The target is a DUF3788 family protein from Opitutae, or possibly one domain of it.

Target sequence: MPENAFVNCPVPPTEAGVAVALGSAKFVWDEFRATLVREKIADSQVWKTHSPKWGWSLRMLKKKRTIVWLSPGRGEFAALFILGARAVAAARAAKLPRAVVAALDGAPKYPEGTGLRLVVKSPRSLRALRQLATIKAAN

Starting minibinder: SVEKFRKFLAKLEEEVEEMVEQVGGTSPEEREMIRELRELMAEAKDILKKAERPANKGGSGGEDDDEYEDYRLEIIMLAMIIEEVMRKLKELQ

Computed backbone of the complex, before any changes:
């Protein structure tokens, strides 16, 4: 699991700080966030930290509903989708890449939610990320 | 359901306290991580109590569903963090 770049930070990450941490992955981070807003899958974002060791995650929201958590690492970020049963079924039907399906199969299961975490480094992930965000929003 | 989350959190709390007993908290780093586990656990239990409020239990309908979903997602996120902190604490052993 990628280490959050902003552990033990008392204030939310700045845009410049995120750019430095993510390096070339910053393009993917920006493009994914822009896609969510452009397609009205999300309408706001809020930085949150629950734990110094975990660091900061950016919540992408539609109204009060969290669509995805984005956790900046070094050279990469993690996208966390918490999917209910309907969303999991839709994801399995959606012909996602094998690596994504494998991550879904291994994802921890909680009451009323499956925690799908994807590590993102390159633009190749954008299509799957968009598909998952659409599925989350619709289910 | 709230009941499933209550049972889940009770079991998770048992696991946290078992880990704390196993580790012992003899180093400053271990003590800090144990404090973090307990704070995260307390936060999750507090959110569960909010989800159990009579208004939420009373079944107001769609608006309460959005609020309940937010509480649900927060509890799951805290559980994931608690599990990660426990994993890191075990690695210090």
């Amino acid at each position: 699991m990628p280490e959050n770049a902003f552990v033990n930070c008392p204030v939310p990450p700045t845009e410049a700080g995120v750019a430095v941490a993510l390096g070339s992955a910053k393009f993917v981070w920006d493009e994914f966030r822009a896609t969510l807003v452009r397609e009205k899958i999300a309408d706001s974002q809020v930085w949150k930290t629950h734990s110094p060791k975990w660091g900061w995650s950016l919540r992408m929201l539609k109204k009060k509903r969290t669509i995805v958590w984005l956790s900046p690492g070094r050279g990469e970020f993690a996208a966390l989708f918490i999917l209910g049963a309907r969303a999991v079924a839709a994801a399995r039907a959606a012909k996602l890449p094998r690596a994504v399906v494998a991550a879904l199969d291994g994802a921890p299961k909680y009451p009323e939610g499956t925690g799908l975490r994807l590590v993102v480094k390159s633009p190749r992930s954008l299509r799957a990320l968009r598909q998952l965000a659409t599925i989350k929003a619709a289910n | 359901s709230v009941e499933k989350f209550r049972k889940f959190l009770a079991k998770l709390e048992e696991e946290v306290e078992e880990m704390v007993e196993q580790v012992g908290g003899t180093s400053p780093e271990e003590r800090e991580m144990i404090r973090e586990l307990r704070e995260l656990m307390a936060e999750a239990k507090d959110i569960l109590k909010k989800a159990e409020r009579p208004a939420n239990k009373g079944g107001s309908g769609g608006e309460d569903d959005d609020e309940y979903e937010d509480y649900r997602l927060e509890i799951i996120m805290l559980a994931m963090i608690i599990e990660e902190v426990m994993r890191k604490l075990k690695e210090l052993q």

The target's site includes strand residues K48, R59, R65, W69, L80 and I82, loops around H50 and Y110, and helical K136. The binder meets it mainly through helix 3. All structures and binding effects here are computed, and none has been measured.

Each mutant is made from, and compared with, the current lead, initially the starting design. Residues belong to the binder unless marked as the target's.

Q: M77 rests against target H50, W69 and L80, while D66 and V85 make no lasting contact. What do D66→I, M77→I and V85→T do?

A: Predicted affinity is about unchanged. I77 trades target L80 for I82, and the other new residues stay unengaged. A different hydrophobic shape seems acceptable at 77.

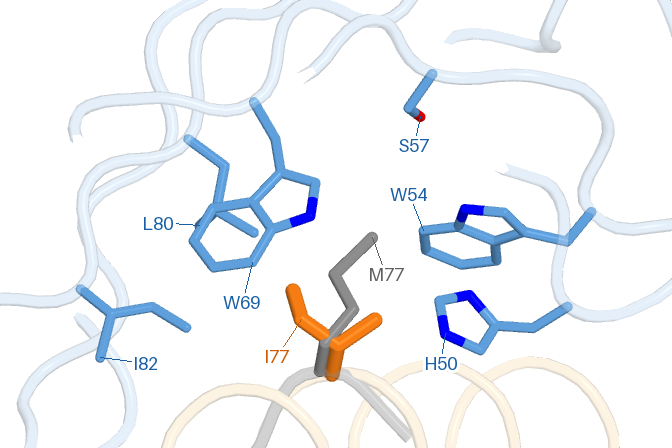
M77→I near target H50, W69, L80 and I82, with the old side chain gray, the new one orange and target residues blue. Here and below, any dashes link polar atoms that lie close in one sampled model; the discussion ignores those that don't recur across predictions.

Q: Y68 hydrogen-bonds to target E112, I81 lies against target H50 and W54, and E29 has no steady partner. How does E29→Q, Y68→N, I81→M fare?

A: This mutant is predicted to bind worse. N68 loses its partner, Q29 finds none, and M81 keeps the same neighbors. E74 also loses its hydrogen bond to target H50, so the longer methionine may disturb that area.

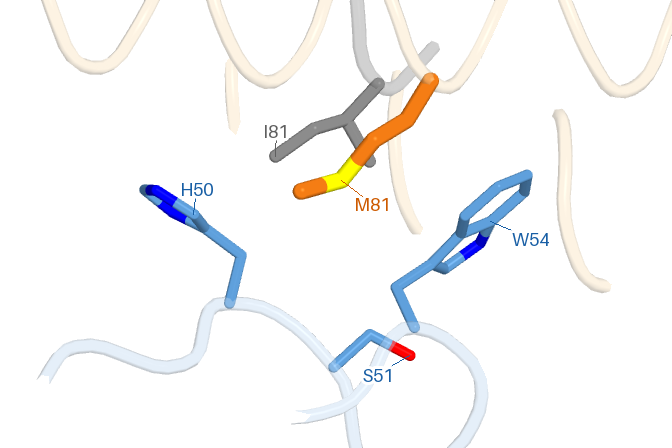
I81→M beside target H50, S51 and W54.

Q: E74 forms salt bridges with target K48 and R59 and a hydrogen bond with target H50; A79 touches target Y110. What follows from E74→W and A79→I?

A: Predicted affinity decreases sharply. The binder shifts, with W74 against target K48, T49 and H50, and I79 still on target Y110. Replacing an acid with a bulky ring beside positive residues is a likely cost.

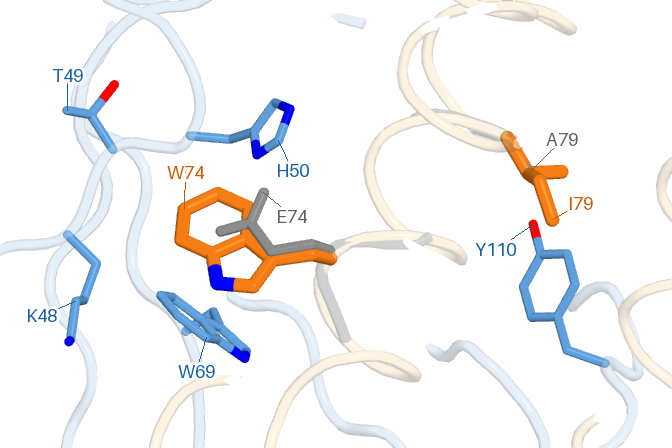
E74→W and A79→I with target K48, H50 and Y110, the old binder overlaid on the new pose.

Q: E83 touches and hydrogen-bonds to target Y110, while M77 and I81 share target H50. What about M77→F, I81→V and E83→Q?

A: The mutant is predicted to bind about as well. F77 keeps methionine's partners, V81 touches only target W54, and Q83 preserves the hydrogen bond, suggesting that 83 needs no charge.

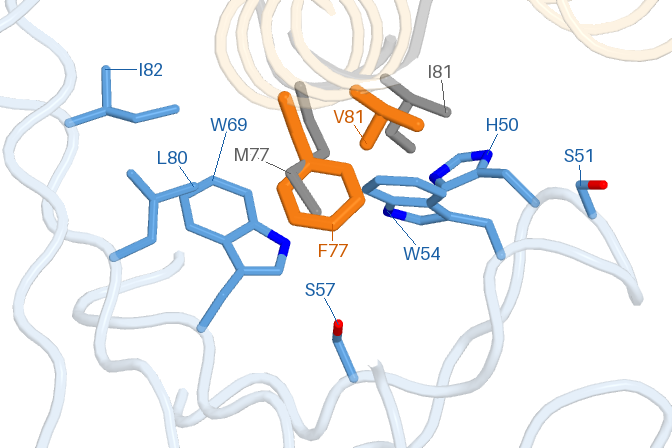
M77→F and I81→V among target H50, W54, W69 and L80.

Q: E36, on helix 2, hydrogen-bonds to target S51 and touches target K53; E74 pairs with target K48 and R59. What happens with E36→D and E74→I?

A: Predicted affinity is lower. The binder shifts, and D36 forms a salt bridge with target K53, but I74 merely rests on target H50. Again, losing the acid at 74 probably hurts.

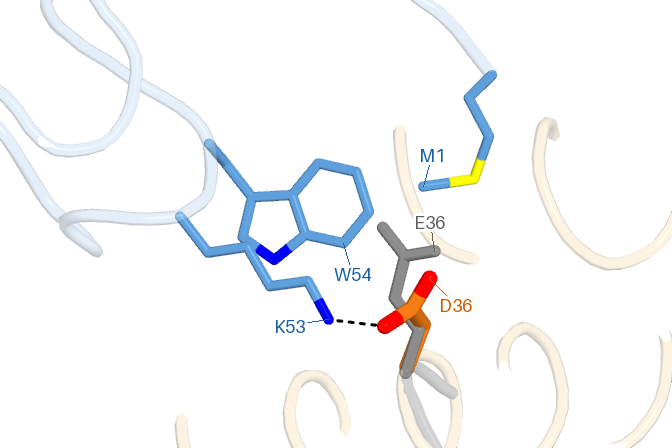
E36→D near target K53 and W54, the old binder overlaid on the new pose.

Q: R72 hydrogen-bonds to the backbone of target E112 but lies near positive target K136; E63 is unengaged. How do E63→D and R72→Y compare?

A: Predicted affinity holds about level. D63 touches target K64, and Y72 has no lasting contact. Relief from charge repulsion may offset the lost bond.

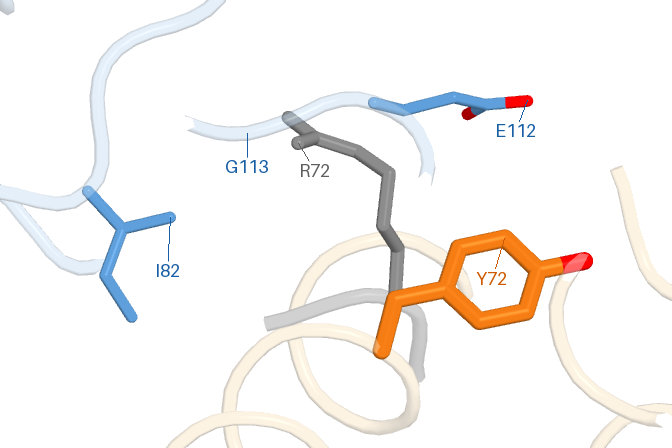
R72→Y near target I82, E112 and G113.

Q: The backbone of S1 hydrogen-bonds to target E112, E69 pairs with target R65, and E83 bonds to target Y110. What results from S1→R, E69→D and E83→F?

A: By the model, this mutant is far less likely to bind. R1 disengages, the shorter D69 loses its salt bridge and sits near negative target E112, and F83 touches target Y110 without a hydrogen bond. These polar losses may add up.

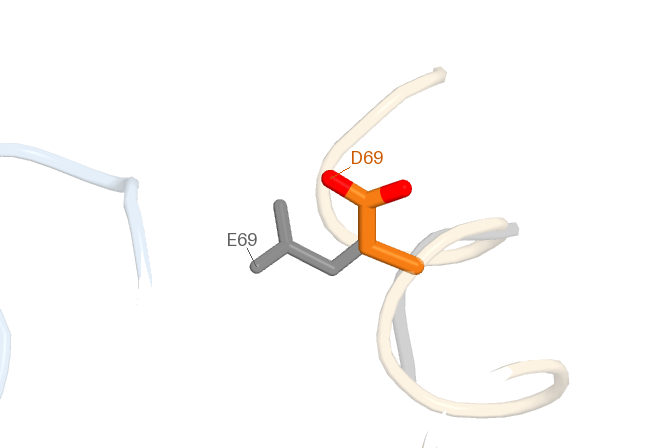
E69→D, the old binder overlaid on the new pose, with no target residue close enough to draw.

Q: E36 contacts target S51 and K53, while L40 and E43 only graze the target's H50 loop. What do E36→H, L40→N and E43→Q do?

A: Predicted binding scarcely changes. H36 touches target K53 without bonding to target S51, and the others remain marginal. This face of helix 2 appears permissive.

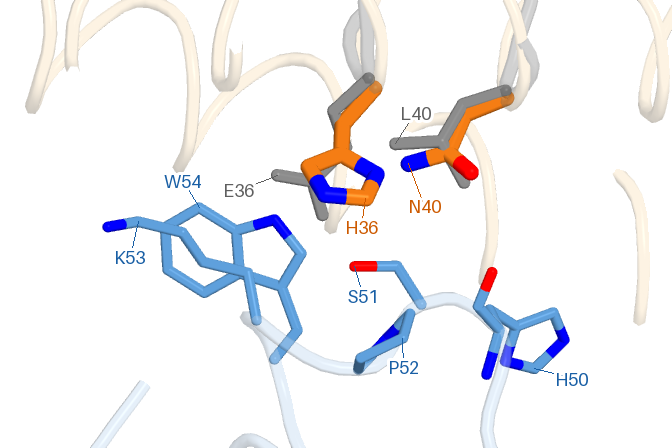
E36→H and L40→N along target H50 through W54.

Q: E39 has no steady partner, and R72 bonds to target E112. What comes of E39→D with R72→Y?

A: Predicted affinity is similar. D39 stays free and Y72 only brushes target E112. Y68 loses its hydrogen bond to that glutamate too, so neither bond looks essential here.

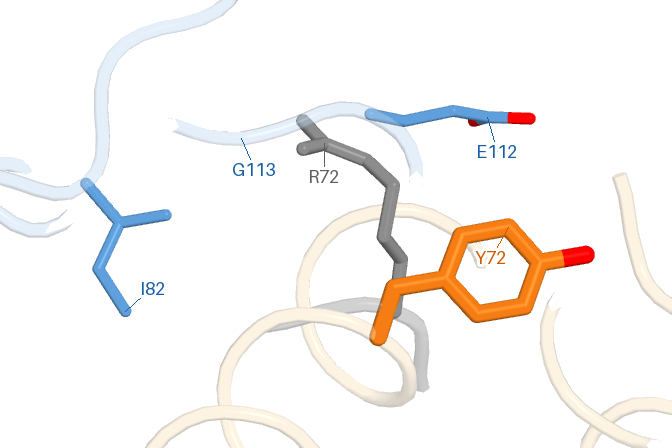
R72→Y with target I82, E112 and G113.

Q: L73 rests on target T66 and I82, I81 on target H50 and W54, and E36 on target S51 and K53. How does E36→Y, L73→Y, I81→Y fare?

A: Predicted affinity decreases. Y73 adds target W69, L80 and a hydrogen bond to the backbone of target I82, but Y36 keeps only target K53 and Y81 only target W54. E74 loses target R59. The rings may crowd the interface.

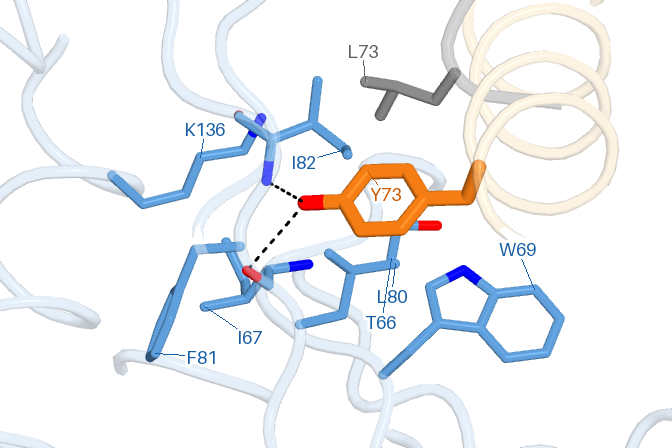
L73→Y among target T66, W69, L80 and I82.

Q: L78 lies against target H50, E36 bonds to target S51, and R72 to target E112. What about E36→V, R72→Y and L78→F?

A: The mutant is about as likely to bind, by the model. F78 keeps target H50, V36 makes only glancing contact, and Y72 disengages. Position 78 apparently has room for a ring.

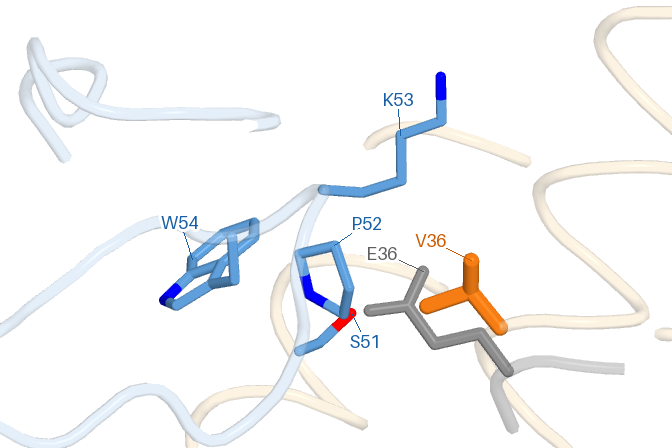
E36→V beside target S51, P52 and K53.

Q: L73 touches target T66 and I82, and L78 touches target H50. What happens with L73→D and L78→K?

A: This mutant is predicted to bind better and becomes the current lead. D73 keeps target I82 and gains a salt bridge with target K136, while K78 hydrogen-bonds to target H50. These pairings plausibly outweigh E74's lost bonds to target H50 and R59, though neither edit is tested alone.

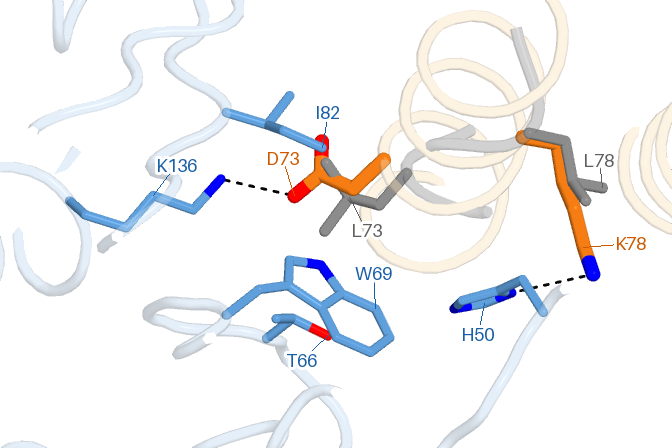
L73→D and L78→K with target H50, I82 and K136.

Q: E36 now lies against target P52 and K53, K4 grazes target P111, and E43 grazes target H50. What do K4→D, E36→V and E43→K bring?

A: Predicted affinity stays about the same. D4 remains marginal, V36 touches target S51 and K53, and K43 bonds to the backbone of target H50. Helix 2 again seems tolerant.

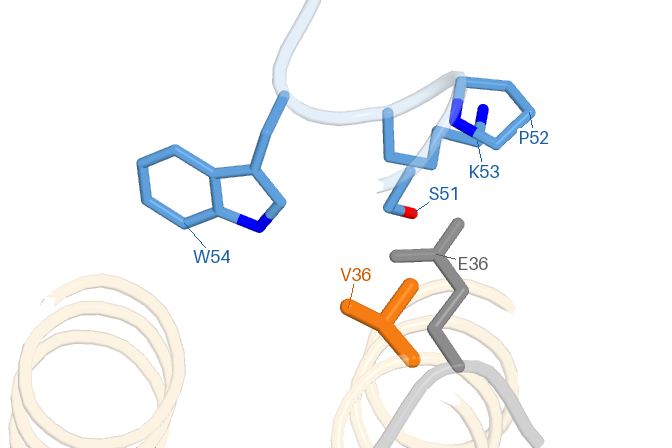
E36→V near target S51, P52 and K53.

Q: K4 brushes target P111, D65 is unengaged, and I81 contacts target H50 and W54. What follows from K4→D, D65→R and I81→V?

A: Predicted affinity increases, and all three edits enter the current lead. D4 settles against target P111, R65 makes no lasting contact, and V81 keeps both partners. E74 regains target R59 and M77 reaches target I82. The smaller valine may let helix 3 seat better, but it and D4 each appeared in neutral mutants, so credit remains shared.

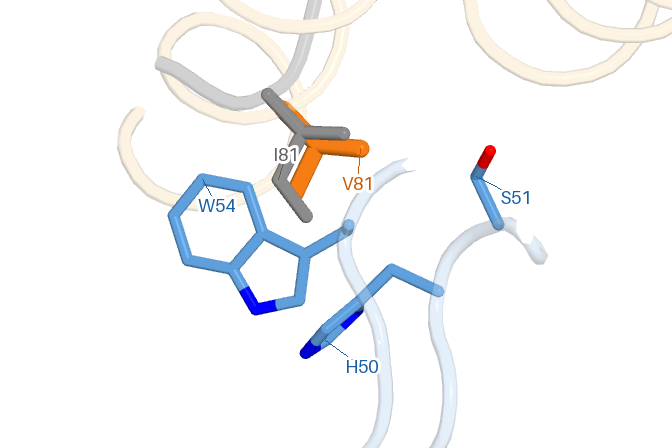
I81→V beside target H50, S51 and W54.

Q: D73 touches target I82 and pairs with target K136, while E84 rests on target M1 and W54. How do D73→P and E84→S fare?

A: The mutant is predicted to bind much worse. The binder shifts, P73 touches only target T66, and S84 just grazes target M1. Proline removes the salt bridge and probably distorts helix 3.

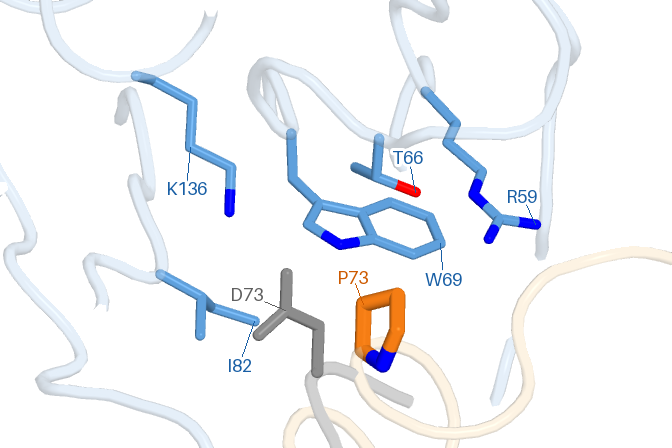
D73→P near target T66, I82 and K136, the old binder overlaid on the new pose.

Q: M80 lies against target L80, Y110 and G115, and E36 contacts target S51 and P52. What results from E36→L and M80→L?

A: Predicted affinity is lower. L36 touches target S51 without a hydrogen bond, and binder L80 trades target G115 for P108. Since 36 tolerates other edits, branched leucine may fit at 80 less well than flexible methionine.

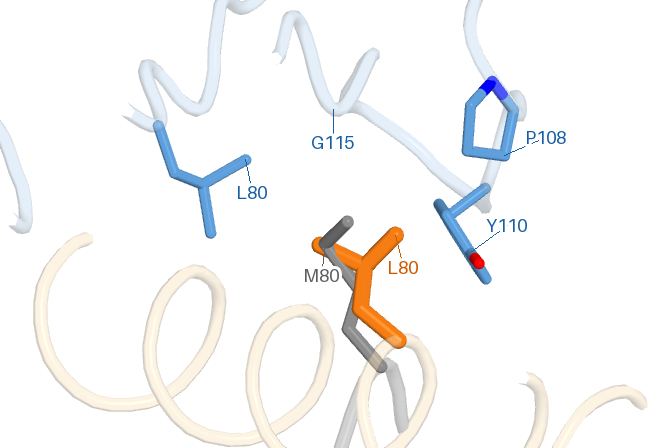
M80→L among target L80, P108, Y110 and G115.

Q: E36 bonds to target S51, R72 touches target E112 near positive target R65 and K136, and loop residue P54 is unengaged. What do E36→V, P54→L and R72→Y do?

A: Predicted affinity decreases steeply. V36 touches target S51, Y72 touches target E112, and L54 stays free. The contacts do not readily explain so large a drop. The other two edits were tolerated in earlier backgrounds, so P54 may support the binder's shape.

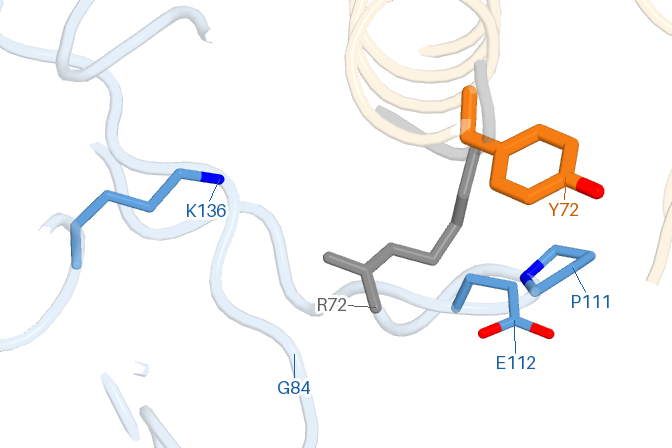
R72→Y near target P111, E112 and K136.

The best design carries K4→D, D65→R, L73→D, L78→K and I81→V, and is predicted to bind far better than the start.

Final sequence: SVEDFRKFLAKLEEEVEEMVEQVGGTSPEEREMIRELRELMAEAKDILKKAERPANKGGSGGEDRDEYEDYRDEIIMKAMVIEEVMRKLKELQ

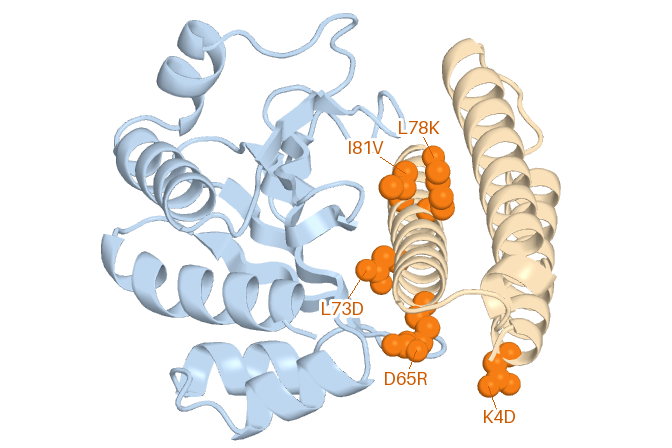
The final complex, target pale blue and binder pale orange, with side chains that differ from the start as orange spheres.

The predictions favor a helix 3 with a hydrophobic center: I76 against target I82 and Y110, methionine or a similar residue at 77 over target W69, methionine at 80 reaching target G115, and compact valine at 81 beside target W54. On helix 1, F5 and F8 cover target P111, though neither is varied.

Around that center, they favor acids at 69, 73 and 74, facing target R65, K136 and R59, and a hydrogen-bonding partner for target Y110 at 83. K78 is less certain, since it ends up near positive target K48 without its hydrogen bond. Positions 36, 40 and 43 look permissive.

Judging from edits made in combination, the predictions disfavor hydrophobic residues at 74 or 83, larger ones at 81, a shorter acid at 69, proline at 73 and possibly the loss of P54.